Designing a minibinder for an Actinomycetes DUF2019 domain-containing protein

This site on the DUF2019 protein mixes positive and negative charges with nonpolar and hydroxyl-bearing side chains, mostly on helices. A binder has to cover the nonpolar patches without stranding the polar groups beside them. All structures and outcomes here are model predictions, untested by experiment.

Target sequence: MTSSVPPDVPALIERYEALAVAWDTEAVAKRANKIFDQLHAIALHLRPDAEGRKRLEALLAHPNRGVRLKAAGDCLAWASPAAVSALEELVTPRGRHSLSAETTLQEFRAGRMSVDW

Starting binder, 68 residues: MKAKLTVEIKKDDDGDEYLSIEIIDKNGPYTVFSEYDDGTIAKDPIKTDPEALKRFLELAEKLVKELN

Here is the predicted structure of the unmutated complex.
């Protein structure tokens, strides 16, 4: 039986990635919101940790555009330049996720977006 | 087919009805906003702020114009 210790950063990132894929494919808002809450909790745990921030920023290069979008939004909590770049790349091509990426950039740059919740 | 913005009432797998706003283009439909009768929407920092949601939906209309 494994020891009951808090998940380490690599384990949290693996869980975050799997949840972000599931979040991206979930069509029902109520179920997607339960996944979102789990992603948010992981992001809160990673936010104060230097390795956590670095590992989350590594997901900005993920092949799944939904994972990139979600990770970019979470990395804005420390104004990550890589997250801004990832959002800029997601604005094109026009279609899925491009609207969320563009709106997120506009709200963040205007100082209207709350990043500390 | 070019692109269009649609508004429909749909049912999820649990039988609950929701308003769905979709963009339909050559790659098929994708949902840009949905809201249940009880006010439930997809969580994120943008869509839960009414003014940001308004700007988001304005971008959705602009996207449809650009695709046509």
């Amino acid at each position: 039986m494994t020891s009951s210790v808090p998940p380490d950063v690599p384990a949290l990132i693996e869980r975050y990635e799997a949840l972000a894929v599931a979040w991206d494919t979930e069509a029902v808002a109520k179920r997607a919101n339960k996944i979102f809450d789990q992603l948010h909790a992981i992001a809160l745990h990673l936010r104060p940790d230097a390795e956590g921030r670095k590992r989350l920023e590594a997901l900005l290069a993920h092949p799944n555009r939904g994972v990139r979008l979600k990770a970019a939004g979470d990395c804005l909590a420390w104004a990550s330049p890589a997250a801004v770049s990832a959002l800029e790349e997601l604005v094109t091509p026009r279609g899925r996720h491009s609207l969320s990426a563009e709106t997120t950039l506009q709200e963040f740059r205007a100082g209207r977006m709350s990043v500390d919740w | 087919m070019k692109a269009k913005l649609t508004v429909e009432i749909k049912k999820d797998d649990d039988g609950d009805e929701y308003l769905s706003i979709e963009i339909i283009d050559k790659n098929g439909p994708y949902t840009v906003f949905s809201e249940y009768d009880d006010g439930t929407i997809a969580k994120d920092p943008i869509k839960t702020d009414p003014e940001a949601l308004k700007r988001f939906l304005e971008l959705a209309e602009k996207l449809v114009k650009e695709l046509n």

At the outset, the binder's loops meet the target around Lys30, Arg31 and Asn33, while its helix runs past target Arg94, Leu99, Thr103 and Glu107. Every change is made in the binder, and each mutant is compared with the current lead, initially the starting design.

1. Problem: What does Ala60Arg, in the binder's helix, do? Solution: The mutant underperforms in silico. Ala60 only grazes target Leu99, and with arginine the complex cannot be modelled reliably. A long, charged side chain may fit poorly beside that leucine.

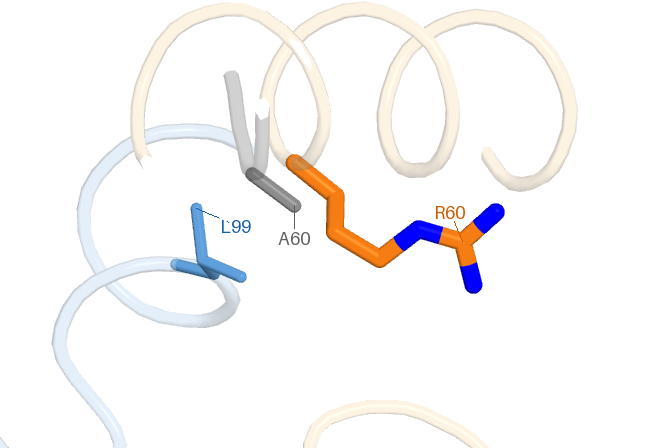
Ala60Arg near target Leu99, with the old side chain gray, the new one orange and target residues blue. Each close-up shows one of several predicted models, with close polar atoms joined by dashes; the discussion ignores those that don't recur across predictions.

2. Problem: How does Asp12Ser/Lys47Met/Arg55Phe fare? Solution: Predicted affinity is lower, and the binding geometry is uncertain. In the lead, strand residue Asp12 and loop residue Lys47 merely brush target Val28 and Ser100, respectively. Helix residue Arg55 forms a salt bridge with target Glu107 that phenylalanine cannot make, so it is the main suspect, though not tested alone.

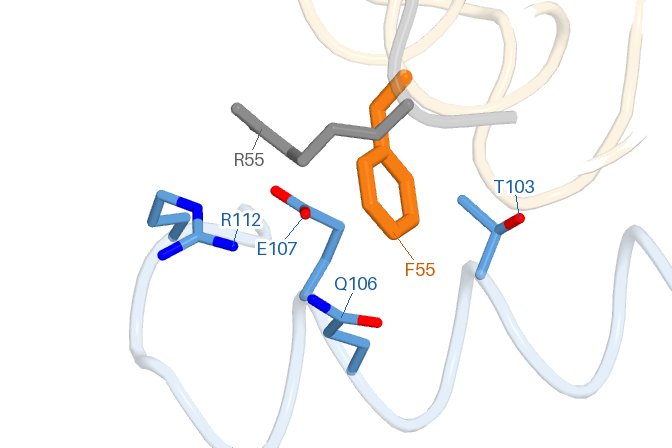
Arg55Phe with target Thr103, Gln106, Glu107 and Arg112.

3. Problem: What follows from Lys47Phe/Leu63Ile? Solution: This mutant outperforms the starting design by a wide margin in silico and becomes the current lead. Phe47 has no consistent target contact, and Ile63, in the helix, rests against target Arg94 and Leu99 as leucine did. Binder Pro45 gains target Phe36, while binder Leu59 leaves target Thr103. These small shifts do not explain the gain, and neither change can be credited alone.

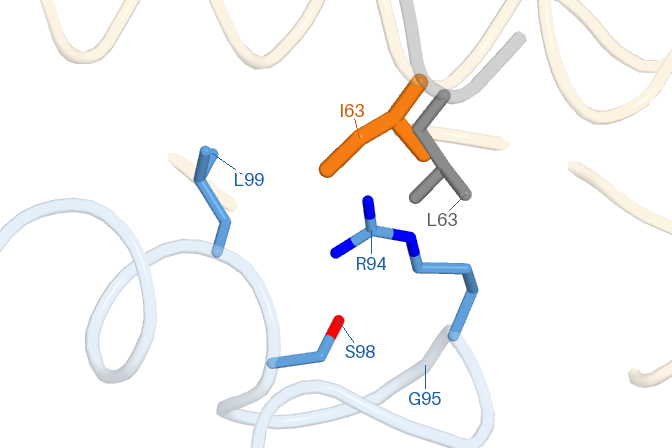
Leu63Ile with target Arg94, Gly95, Ser98 and Leu99.

4. Problem: What happens when Arg55Glu reverses a charge? Solution: Predicted affinity is much lower. Arg55 pairs with target Glu107 while lying against the like-charged target Arg112. Glutamate swaps these relationships, pairing with Arg112 and facing Glu107. Binder Pro45 and Ile46 also lose their packing on target Phe36 and Thr104, respectively. The two salt bridges are apparently not interchangeable.

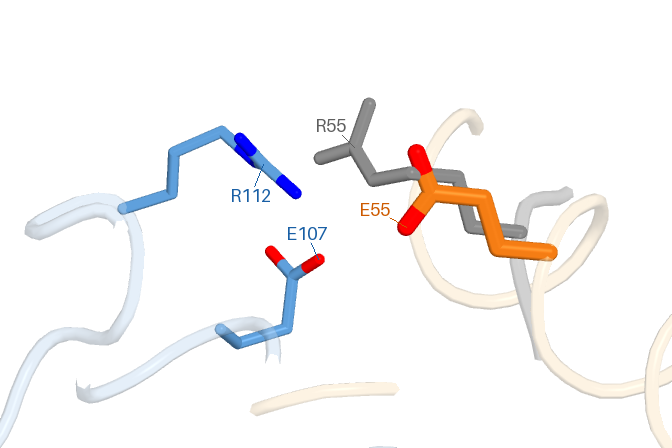
Arg55Glu with target Glu107 and Arg112.

5. Problem: How does Asp38Asn/Ala42Val/Ala60Met compare? Solution: It underperforms badly in silico. In the loop, Asn38 gives up a faint contact with target Lys30, and Val42, like alanine, hardly reaches target Ala29 and Asn33. Met60 packs against target Leu99, and binder Asp12 and Asp14 pair with target Lys30, but binder Ile46 slips off target Thr104. The contacts leave so large a drop unexplained.

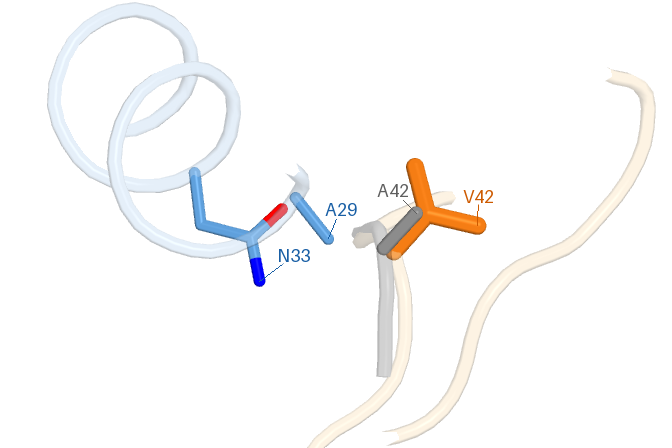
Ala42Val with target Ala29 and Asn33.

6. Problem: What is the effect of Ala42Gln alone? Solution: Predicted affinity is essentially unchanged, and the lead stays. Glutamine skims target Ala29 and Asn33 just as alanine does, suggesting that this loop position has room for a longer, neutral side chain but gains little from it.

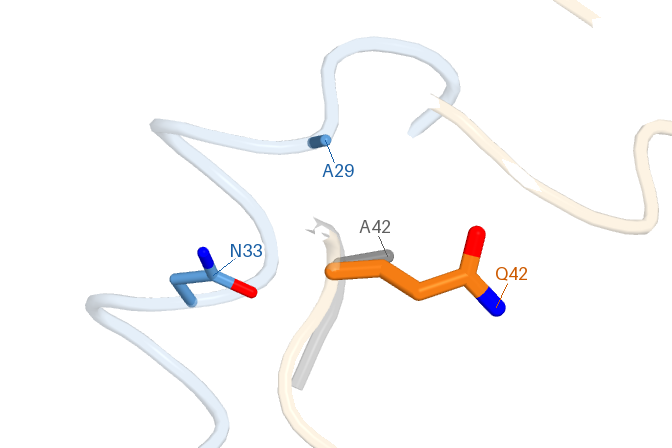
Ala42Gln with target Ala29 and Asn33.

7. Problem: Where does Pro45Leu/Phe56Met/Leu59Tyr rank? Solution: The mutant underperforms in silico. Loop residue 45 moves from target Phe36, Met113 and Trp117 to Leu69, Gly73 and Thr104. In the helix, Met56 keeps target Leu99 and Thr103 but loses Ser100. Tyr59 leaves target Leu99 and Glu102, packs farther along that helix and hydrogen-bonds to target Glu107 and Arg112. The new bonds may not repay the lost packing or the loss of proline's rigidity.

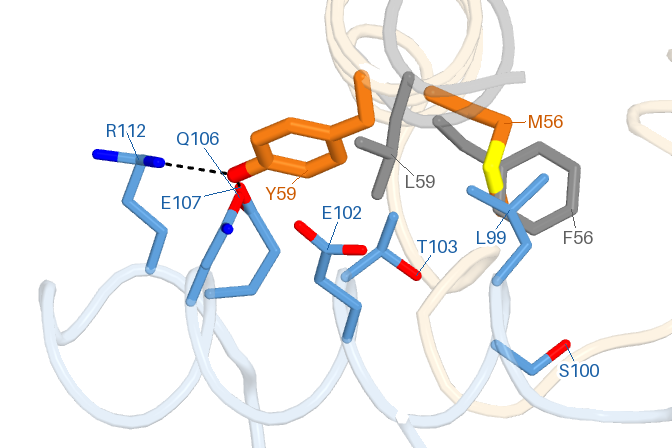
Leu59Tyr and Phe56Met with target Leu99, Ser100, Glu102, Thr103, Gln106, Glu107 and Arg112.

8. Problem: What comes of Asp12Leu/Ile46Leu/Leu67Arg? Solution: Predicted affinity falls sharply. Leu12 retains the contact with target Val28. Loop residue 46 keeps target Thr103 and Glu107 but loses Thr104, and at the helix end Arg67 scarcely meets target Arg94, which leucine packed against. Binder Asp13 and Asp16 lose their salt bridges too. Altered branching at 46 and charge repulsion at 67 are both plausible causes.

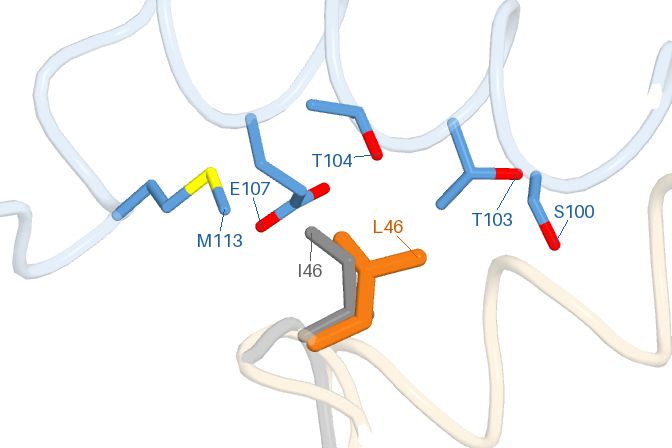
Ile46Leu with target Ser100, Thr103, Thr104, Glu107 and Met113.

9. Problem: How does Thr40Ser/Arg55Glu perform? Solution: It falls far short of the current lead in silico. Loop residue 40 loses its packing on target Lys30, and Glu55 holds neither target Glu107 nor Arg112. The binder shifts, breaking the backbone hydrogen bond between its Ile41 and target Asn33. Arg55Glu is very costly alone, so serine's share is unclear.

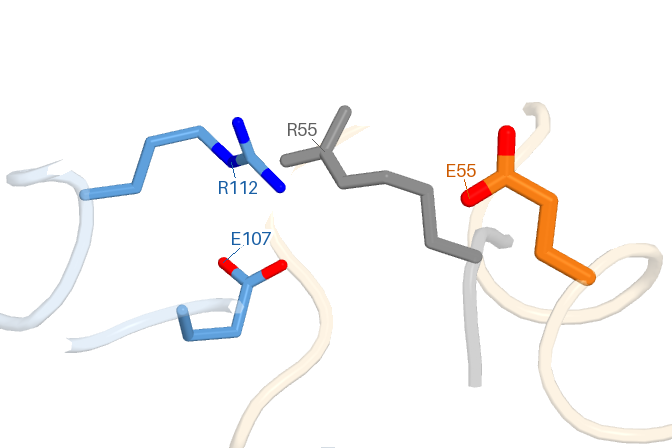
Arg55Glu with target Glu107 and Arg112.

10. Problem: What does Ala42Lys/Lys43Glu/Arg55Phe do? Solution: Predicted affinity is far lower. Lys42 reaches the backbone of target Glu26 and packs on target Ala29 and Ala32. Loop residue Lys43 had a backbone hydrogen bond to target Asn33, packing on target Phe36 and a salt bridge with target Asp37; glutamate trades all this for a hydrogen bond to target Ser100. Phe55 lies on target Glu102, Thr103 and Gln106, away from Glu107. Leaving those target acids without their partners probably outweighs the new contacts.

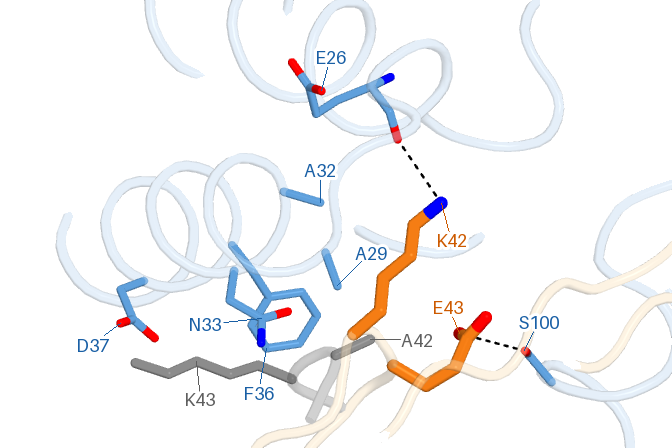
Ala42Lys and Lys43Glu with target Glu26, Ala29, Ala32, Asn33, Phe36, Asp37 and Ser100.

11. Problem: How does Asp12Leu/Tyr30His, on the binder's strands, compare? Solution: The mutant underperforms in silico. Leu12 again keeps target Val28. Tyr30 lies against target Gly95 and Arg96 and hydrogen-bonds to the Gly95 backbone, whereas histidine makes no lasting contact. It may be too short, although Leu12 could also contribute.

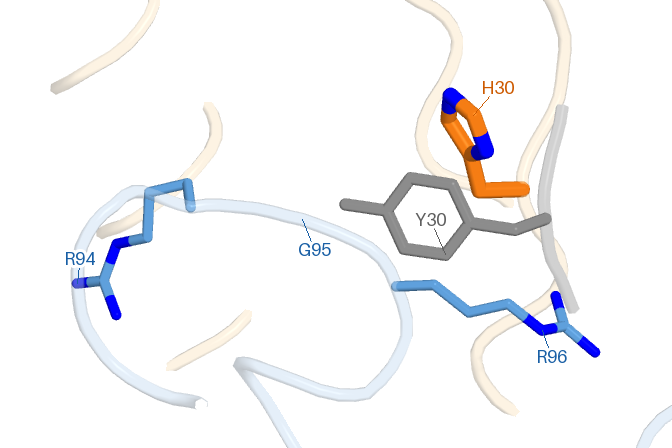
Tyr30His with target Arg94, Gly95 and Arg96.

12. Problem: What results from Leu59Met/Ile63Leu? Solution: Predicted affinity is lower. Met59 keeps target Glu102 and adds Thr103 and Gln106, while the restored Leu63 keeps target Arg94. Both let go of target Leu99, suggesting that covering this nonpolar side chain matters more than touching its polar neighbours.

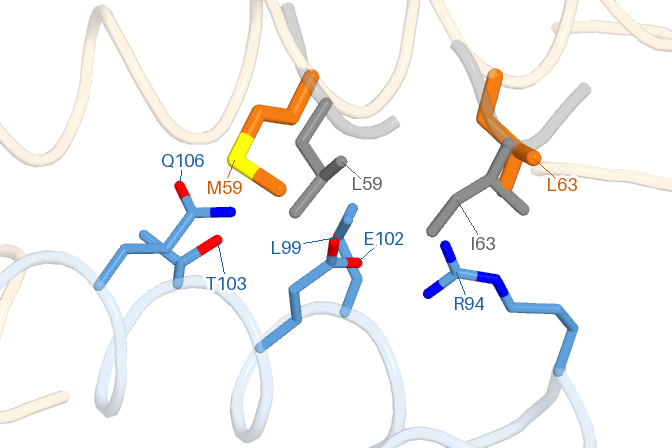
Leu59Met and Ile63Leu with target Arg94, Leu99, Glu102, Thr103 and Gln106.

13. Problem: What happens with Phe56Lys? Solution: It outperforms in silico and becomes the current lead. Phenylalanine packs against target Leu99, Ser100 and Thr103. Lysine maintains the Leu99 and Thr103 packing and hydrogen-bonds to Ser100. A hydrocarbon stem with a polar tip seems to suit this mixed patch; the methionine tried earlier offers no such donor. Elsewhere, binder Pro45 moves from target Phe36 to Leu69, and binder Asp14 replaces Asp13 in pairing with target Arg31.

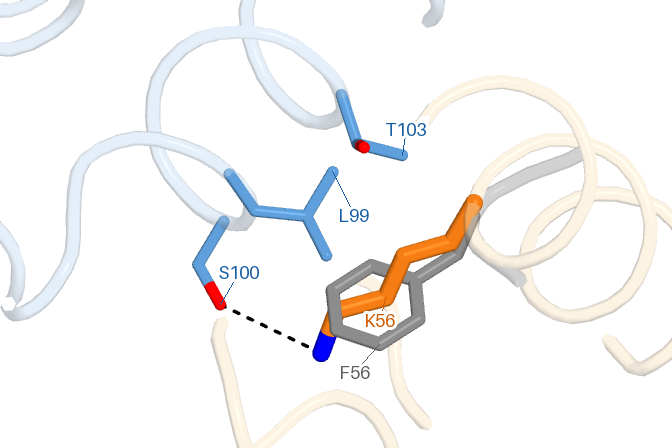
Phe56Lys with target Leu99, Ser100 and Thr103.

14. Problem: What is the effect of Ile24Glu? Solution: The mutant is level with the current lead in silico and is not kept. Neither side chain at this strand position engages the target consistently. Binder Leu67 loses its packing on target Arg94 at no evident cost.

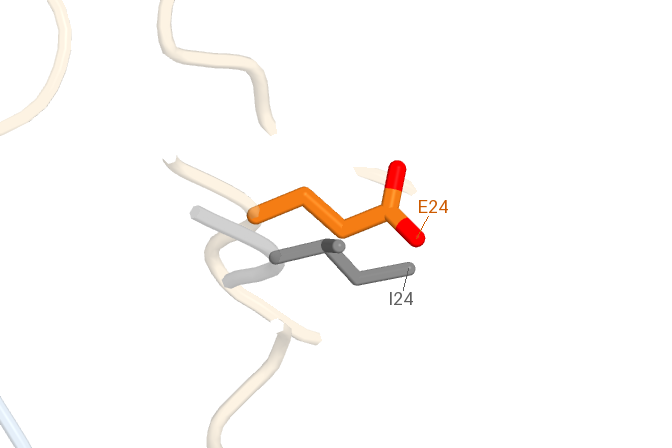
Ile24Glu, with no target residue near enough to draw.

15. Problem: How does the loop mutant Thr40Gln/Ile41Leu/Ala42Glu fare? Solution: Its predicted affinity is lower. Gln40 retains packing on target Lys30 and adds a hydrogen bond to target Asn33, Leu41 preserves the backbone bond to that asparagine, and Glu42 settles against target Ala29. These seemingly favorable contacts do not account for the decline.

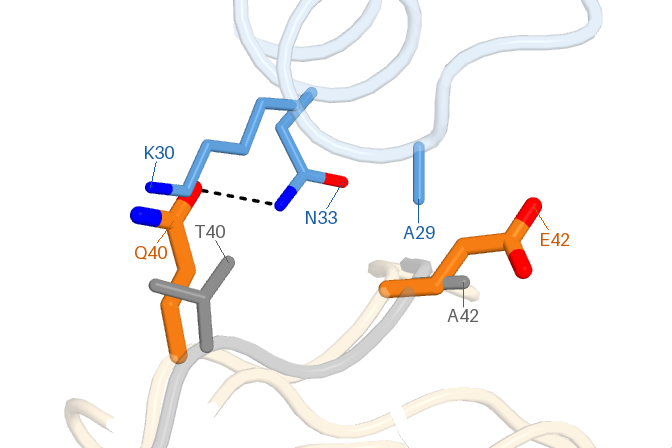
Thr40Gln and Ala42Glu with target Ala29, Lys30 and Asn33.

16. Problem: What follows from Tyr36Ile/Pro45Ala/Asp49Ala? Solution: The mutant underperforms heavily in silico. All three loop positions disengage, and the binder changes its placement. Tyr36 had covered target Ala29 and Lys30, and Pro45 had packed on target Leu69. Removing Asp49 should ease repulsion from target Glu107, but any benefit appears swamped by the lost packing.

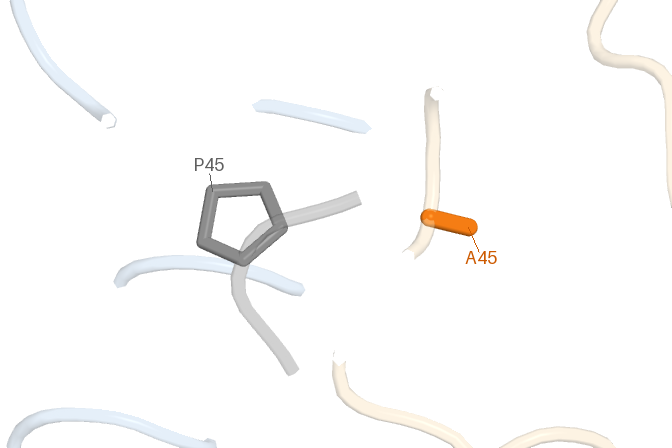
Pro45Ala, with the old binder laid onto the new pose and no target residue near enough to draw.

17. Problem: How does Asp14His/Arg55Gln/Leu59Ala compare? Solution: Predicted affinity is much lower, and no dependable arrangement of the complex emerges. The changes remove the loop acid that pairs with target Arg31, the charge that pairs with target Glu107, and the leucine covering target Leu99 and Glu102. Any of these losses could contribute.

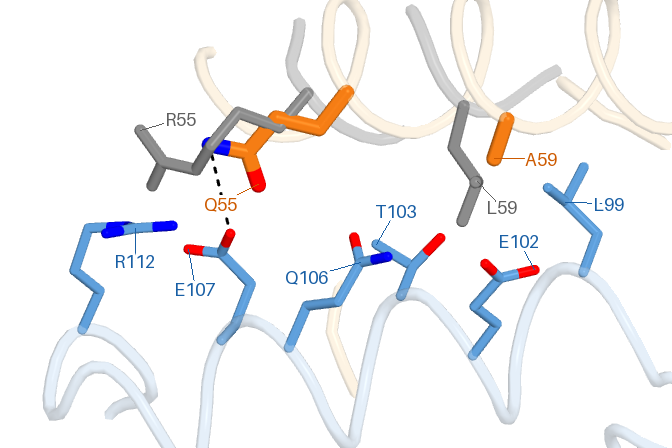
Arg55Gln and Leu59Ala with target Leu99, Glu102, Thr103, Gln106, Glu107 and Arg112.

18. Problem: What does Ile24Glu/Asp37Ser/Leu53Ile do? Solution: It outperforms in silico and takes over as the current lead. None of these strand, loop and helix positions steadily touches the target, before or after, and binder Glu66 and Leu67 lose contact with target Arg94. The interface does not explain the gain. Since Ile24Glu alone is neutral, one or both of the other changes are probably needed, perhaps acting through the binder's own fold.

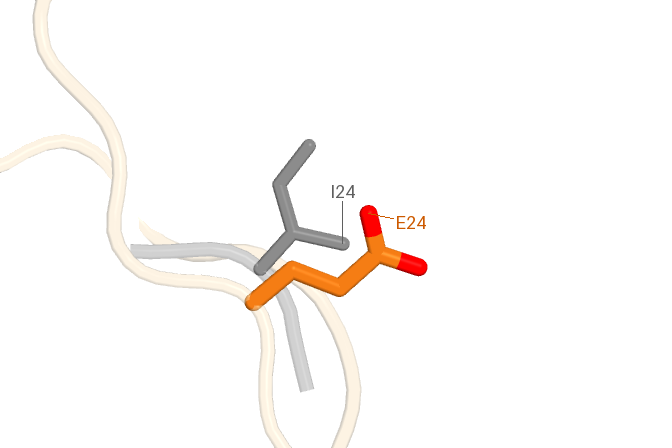
Ile24Glu, with no target residue close enough to show.

This mutant is the best overall, with a confidently modelled interface and much higher predicted affinity than the start. It carries Ile24Glu/Asp37Ser/Lys47Phe/Leu53Ile/Phe56Lys/Leu63Ile, and its Phe47 now packs against target Phe36 and Trp117.

Final binder: MKAKLTVEIKKDDDGDEYLSIEIEDKNGPYTVFSEYSDGTIAKDPIFTDPEAIKRKLELAEKIVKELN

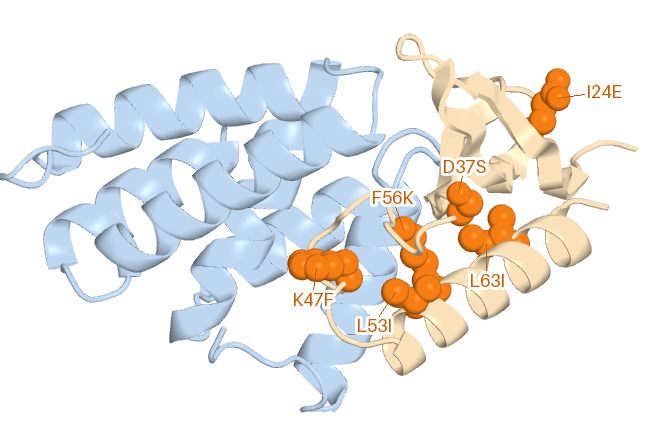
The final complex, with the target pale blue, the binder pale orange and side chains that differ from the start as orange spheres.

The predictions favor a binder helix with Arg55 opposite target Glu107, Lys56 packing on target Leu99 and Thr103 while bonding to Ser100, Leu59 covering target Leu99, and Ile63 against target Arg94. Single changes support the choices at 55 and 56; the other interface preferences rest on combined changes and modelled contacts.

In the binder's loops, the models favor a positive Lys43 beside target Asp37, backbone bonds from 41 and 43 to target Asn33, and nonpolar Pro45, Ile46 and Phe47 over the patch that includes target Phe36, Leu69, Thr104 and Trp117. Binder Tyr30 and Tyr36 supply rings against target Gly95 and Lys30, respectively, while binder acids at 14, 16 and 38 complement target Arg31 and Lys30.

The predictions disfavor glutamate at binder position 55 and arginine at 60, and, less directly, any replacement of Arg55 or loss of cover over target Leu99. Extra hydrogen bonds or salt bridges do not by themselves ensure higher predicted affinity.